Scientist: The target is a STAS/SEC14 domain-containing protein from Xanthomonadaceae, possibly one domain of it: MIETLASPPHVAAYRFTGQLTGEDYDACIADLETRLARFPRIAVLSDLSDMQGVSLEAVGKDLRYAASKLGEFGRFARAAIVTDKRWLVAATEFAGHLLPNTEVRTFAQDGRALALAWAAELDPHAPAA

The starting design is a 63-residue minibinder: QSESERRLRAYVVEILKTFVRLLFRRRGGVSREEEERLDRKFDAARNAKSDDEMDRAFEDIKQ

Here is the predicted structure of the unmutated complex.
Amino acid sequence: MIETLASPPHVAAYRFTGQLTGEDYDACIADLETRLARFPRIAVLSDLSDMQGVSLEAVGKDLRYAASKLGEFGRFARAAIVTDKRWLVAATEFAGHLLPNTEVRTFAQDGRALALAWAAELDPHAPAA
Amino acid sequence: QSESERRLRAYVVEILKTFVRLLFRRRGGVSREEEERLDRKFDAARNAKSDDEMDRAFEDIKQ
């Protein structure tokens, strides 16, 4: 399940709970694309603290979307990941190494408000790098 | 470490490995030796049994 969190329009903020389905992913992408249509750069916040699993359908959709966005990752200027799971912090740090134009940070489970504030500091009208 | 969490880690590692391979294809690909070396490094992350092993695996991949 994915819940869209209250946020400024240039911040795409989501809370992931339980098992993620392909339908959950479709809704998330539709919301993300509406924000990309409005701003040259956005921030993304993903609260993964209660995520339990991901369906194979959702994984396939995620990979297809990522492939379609190759060359456009500079439009995702900040990514905030909320989790207390150390292995997920390590995976997030590695992913940040792959994205030279994206500032990636992790925040503790009780720090979602700090994560949102940091994400919102982004100037969405500055040119993508 | 529950079996459910172990499966989630494996899926995340597979996503990251696939993403790295997509980036290599955009750069014009890599040699077979480089691809095999990458596979072995991601196998270490997939098979990690502890947080310390996972941290080490990801540090190795970054090199």

How does it sit?

Colleague: All structures and binding outcomes here are computed, not measured. The binder has three helices. The first lies along a largely hydrophobic target surface that includes M51, V59, L63, W87, F94 and L98. The second contributes F42, against the target's F94. The third covers the target's W87, A90, A91 and F94, and forms salt bridges to its R86.

Scientist: Is the interaction likely to be reinforced by V20A, in helix 1?

Colleague: No, it is predicted to stay about the same. Valine touches the target's F94 and L98, while alanine reaches only L98. The binder's L23 picks up the target's L70 and F73, which may compensate. The starting design remains the baseline.

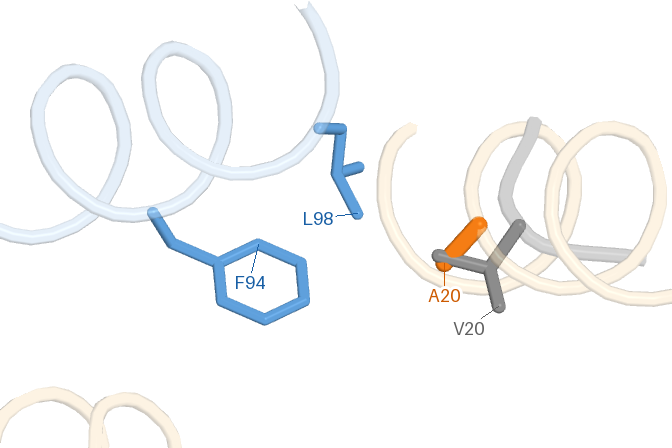
V20A beside the target's F94 and L98, with the old side chain gray, the new one orange and target residues blue. The close-ups each come from a single predicted structure, whose polar contacts are dashed; the text follows the consensus of the predictions, so the two can differ.

Scientist: Suppose I claim that F42G, in helix 2, makes a better binder. Do you agree?

Colleague: I disagree; predicted binding is far worse. F42 rests against the target's F94, and with glycine the binder has no reliable placement. Removing the ring and adding backbone flexibility may weaken both the interface and the helical bundle. F42 stays.

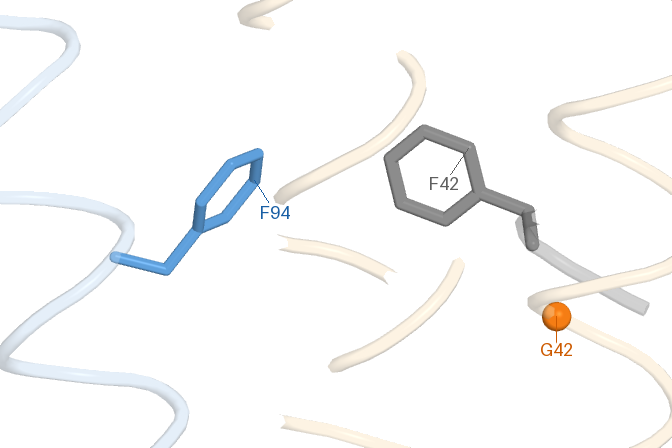
F42G with the target's F94.

Scientist: Would L8F in helix 1, together with K62M in helix 3, gain or lose affinity?

Colleague: It is likely to gain affinity, and both mutations enter the baseline. L8 meets the target's M51, G53 and W87; phenylalanine meets M51, V54, W87 and L88, plausibly filling that hydrophobic pocket better. At binder position 62, methionine keeps the target's F94 and trades H97 for A90. The pose shifts, and the binder's R7 hydrogen-bonds to the target's V54 backbone, although its E5 loses a bond to the target's W87. This step cannot separate the two mutations.

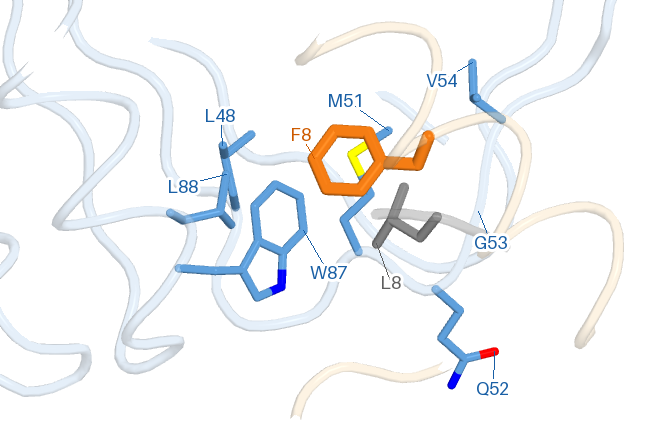
L8F among the target's M51, G53, V54, W87 and L88.

Scientist: Is V12A, in helix 1, worth synthesizing for tighter binding?

Colleague: No, it is expected to bind far worse, so V12 stays. Both side chains touch the target's W87, and the small contact changes elsewhere hardly explain the drop. Valine's extra methyl groups may fill space that alanine leaves empty.

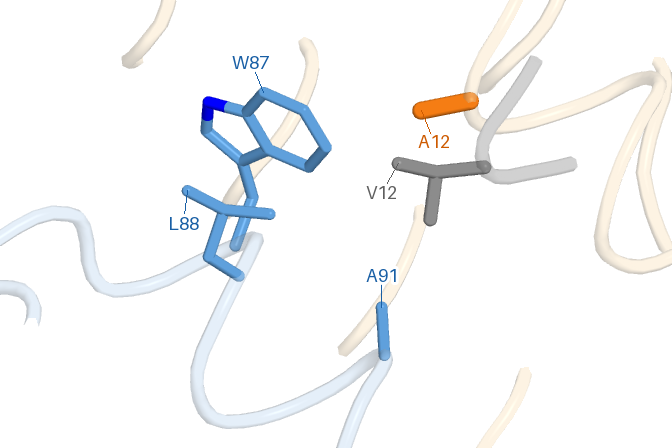
V12A near the target's W87, L88 and A91.

Scientist: Does F8M strengthen the interaction?

Colleague: No, it likely weakens it, and the baseline keeps F8. Methionine retains the target's M51 and W87 and adds K85, but loses V54 and L88. The pose shifts, and the binder's R7 leaves the target's V54 to L56 stretch. A flexible chain seems to fill this pocket less well than a flat ring.

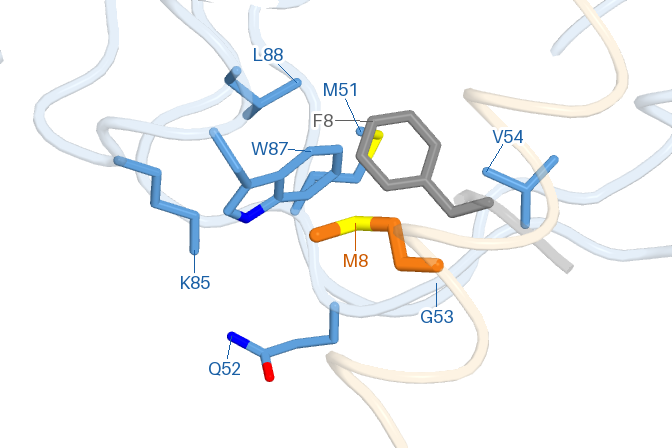
F8M with the target's M51, V54, K85, W87 and L88.

Scientist: Would you agree that F19L, in helix 1, beats the baseline?

Colleague: Yes, it is predicted to bind better and is carried forward. Phenylalanine contacts the target's A95, L98 and L99, and leucine keeps just A95 and L98. The contacts don't explain the gain, though a smaller hydrophobic side chain may sit more comfortably here.

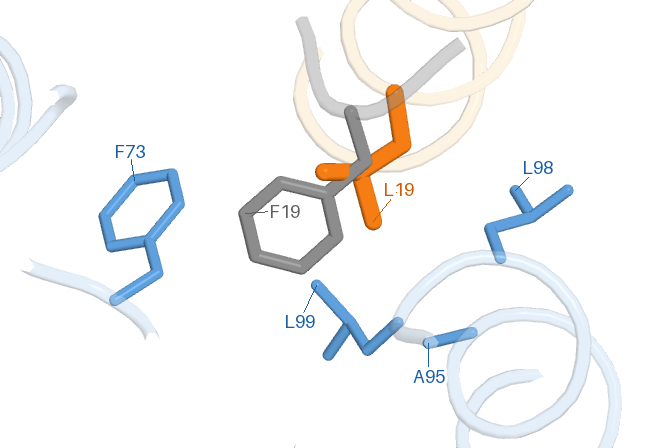
F19L beside the target's F73, A95, L98 and L99.

Scientist: How do you assess F8N with Y11W, both in helix 1?

Colleague: They are likely to lose a great deal of affinity, and neither is kept. F8 occupies its pocket, while Y11 lies against the target's V59 and L63 and hydrogen-bonds to its D62. The variant finds no dependable pose. A polar amide in the pocket, a bulky indole nearby, or both could be responsible.

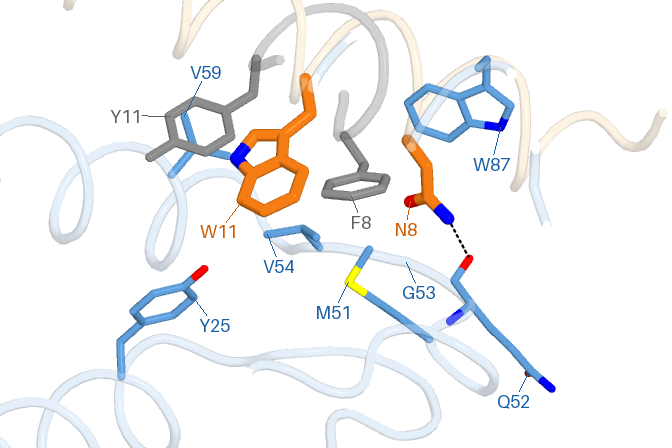
F8N and Y11W with the target's M51, V54, V59 and W87.

Scientist: Is L23D, in helix 1, worth making?

Colleague: Yes, its modelled binding is better, and it joins the baseline. Leucine only grazes the target's L98, whereas aspartate makes steadier contact with it. No salt bridge appears, and the binder's Y11 loses the target's L63, so the reason is unclear. This position may be exposed enough to accommodate a charge.

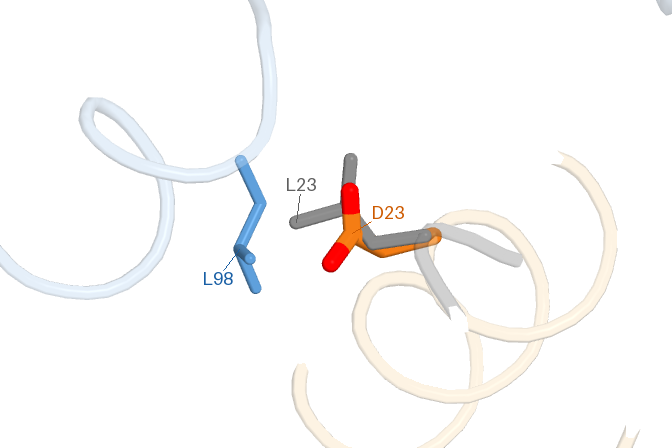
L23D next to the target's L98.

Scientist: Do L22I in helix 1 and D51A in helix 3 reinforce the interaction?

Colleague: No, they are predicted to undermine it badly, so the baseline stands. Binder residue 22 switches from the target's L70 to F73. The binder's D51 has a salt bridge to the target's K85 and a hydrogen bond to its W87, and alanine makes neither. That loss is a plausible cause, but isoleucine's branching could also disturb helix 1.

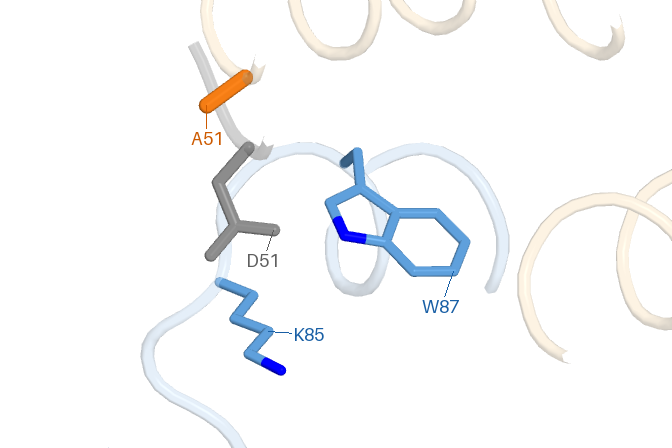
D51A with the target's K85 and W87.

Scientist: Say I claim that F58M, in helix 3, improves binding.

Colleague: I disagree; the prediction is about equal, and F58 stays. Methionine covers the same target residues as the ring: W87, A90 and A91. Hydrophobic bulk seems to be enough at this position.

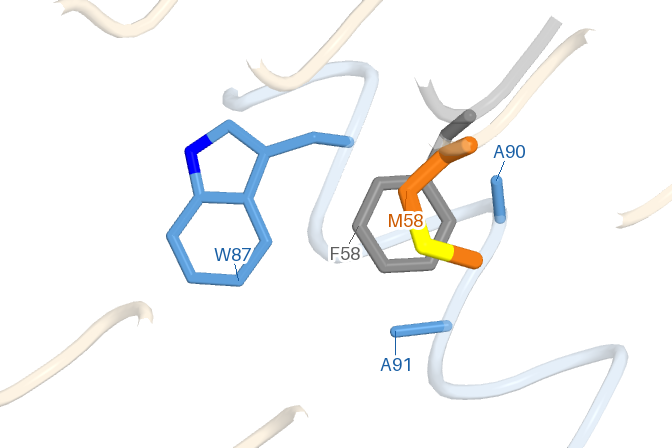
F58M against the target's W87, A90 and A91.

Scientist: Which way does affinity go with F8S plus E59G, in helices 1 and 3?

Colleague: It likely falls sharply, and both are dropped. Serine hydrogen-bonds to the backbone of the target's Q52 and G53 but gives up the ring's hydrophobic contacts. Glycine removes the salt bridge from the binder's E59 to the target's R86. The binder's S4 and R7 also lose hydrogen bonds to the target's V54. Either mutation could contribute.

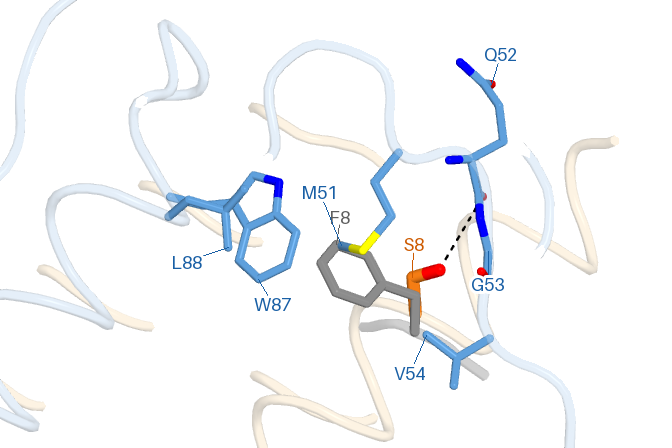
F8S with the target's M51, Q52, G53, V54, W87 and L88.

Scientist: Is a variant with E5Q, R7H and R26Q, all in helix 1, worth synthesizing?

Colleague: Probably not; predicted binding looks unchanged, so the baseline holds. Binder residue 5 only brushes the target's Q52 and G53 either way. Histidine at 7 keeps the target's L56 but loses arginine's other contacts, including the bond to V54. Glutamine at 26 gives up a faint touch on the target's L98 and P100. These contacts seem dispensable, at least in this combination.

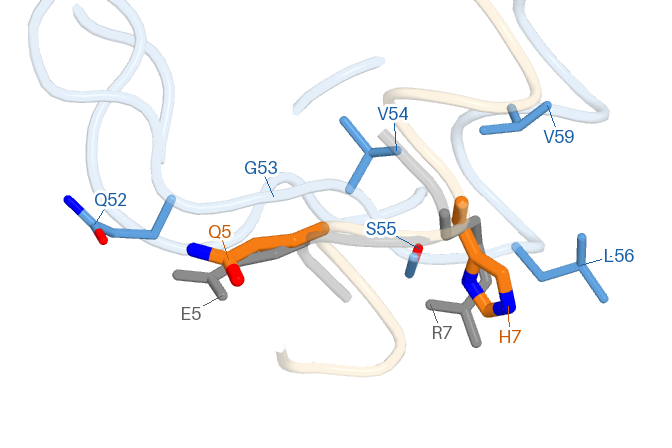
R7H and E5Q near the target's Q52, G53, V54, S55, L56 and V59.

Scientist: Is the interaction strengthened by F8L and V20E in helix 1, with D55N in helix 3?

Colleague: No, it is likely weakened, and none is kept. Leucine at 8 loses the target's W87 and L88. Glutamate at 20 puts a charge near the target's F94 and L98, scarcely reaching them. Asparagine at 55 preserves aspartate's hydrogen bond to the target's W87 backbone and adds contact with R86. A less well filled pocket would fit the earlier steps, but the cause isn't isolated.

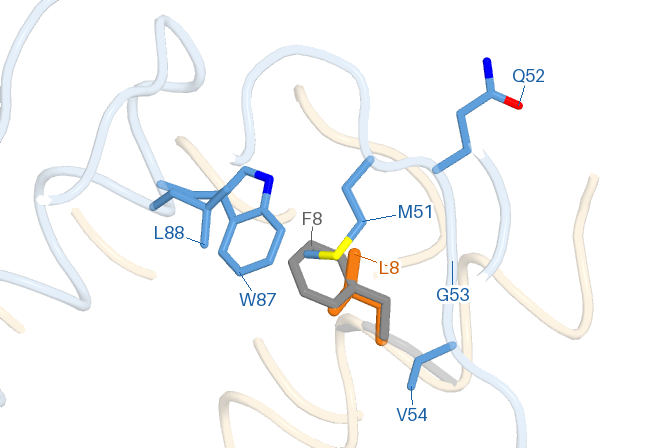
F8L among the target's M51, G53, V54, W87 and L88.

Scientist: Do you agree that Y11H, V20A and F24M, all in helix 1, make a better binder?

Colleague: I agree; predicted binding improves, and all three enter the baseline. Histidine keeps tyrosine's contact with the target's V59 and hydrogen bond to D62, and adds L63. Alanine at 20 leaves the target's F94 and just skims L98. Binder residue 24 has no lasting target contact before or after. V20A alone was neutral on the starting design, which hints at the other two without settling the credit.

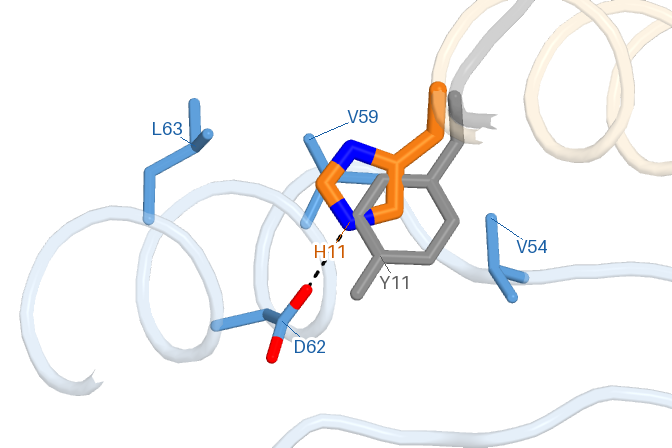
Y11H beside the target's V54, V59, D62 and L63.

Scientist: Should S4G, early in helix 1, gain or lose affinity?

Colleague: Likely neither, and S4 stays. Glycine loses serine's hydrogen bond to the target's Q19 and one to its V54, but the backbone-to-backbone bond with V54 survives. That bond needs no side chain, which may explain the tolerance.

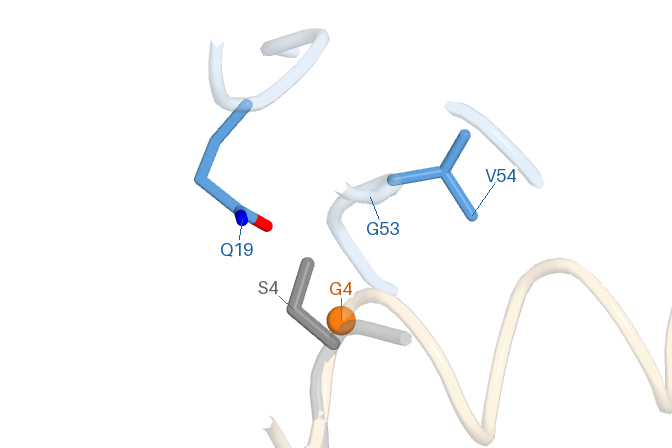
S4G with the target's Q19, G53 and V54.

Scientist: Would E5Q and R7E in helix 1, with F58R in helix 3, be worth making?

Colleague: No, that variant is expected to bind far worse and is set aside. Binder residue 5 remains peripheral. Glutamate at 7 loses arginine's hold on the target's V54, S55, L56 and V59, and the binder's S4 loses its hydrogen bonds too. Arginine at 58 keeps only the target's A90, losing W87 and A91. Since histidine at 7 and methionine at 58 were tolerated, the new charges are plausible causes, though I can't separate them.

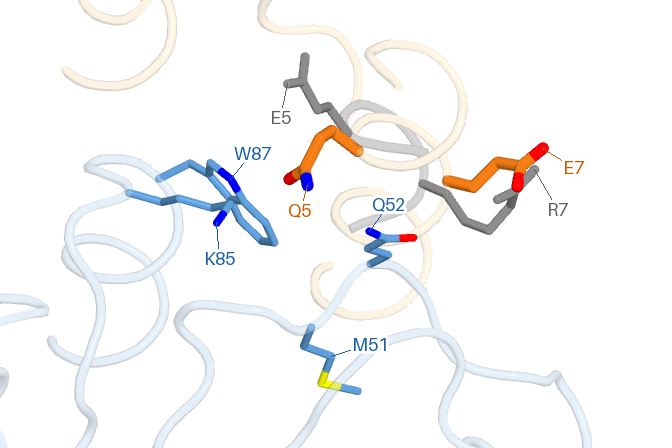
R7E and E5Q near the target's M51, Q52, K85 and W87, with the old binder laid onto the new pose.

Scientist: Which design comes out best overall?

Colleague: The one carrying L8F, Y11H, F19L, V20A, L23D, F24M and K62M. Its predicted binding is far better than the start's, and its modelled interface is confident.

Its sequence is: QSESERRFRAHVVEILKTLARLDMRRRGGVSREEEERLDRKFDAARNAKSDDEMDRAFEDIMQ

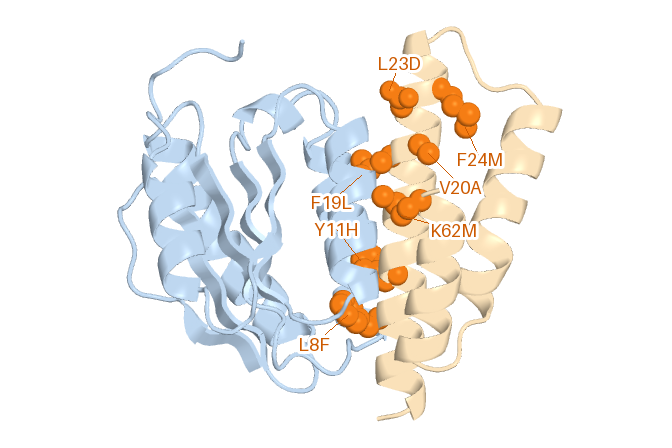
The final complex, with the target pale blue, the binder pale orange and side chains that differ from the start as orange spheres.

Scientist: So what does this target want from a binder?

Colleague: The predictions favor hydrophobic cover around the target's W87 and F94. On the binder, that means phenylalanine at 8 in the pocket formed by the target's M51, V54, W87 and L88, valine at 12 against W87, and phenylalanine at 42 against F94. Binder position 58 accepts phenylalanine or methionine, and leucine is preferred to phenylalanine at 19.

Around that core, they favor keeping the binder's acidic D51, D55 and E59 facing the target's K85 and R86, and a hydrogen-bonding ring such as histidine at 11 facing its D62. Those preferences rest on combined mutations, as does methionine at 62. Binder position 23 does better with aspartate than leucine, while 4 and 20 tolerate small residues.

The predictions argue against trimming the binder's V12 or F42 and against replacing F8 with a flexible or polar side chain. Less directly, they also disfavor a negative charge at 7 and a positive one at 58.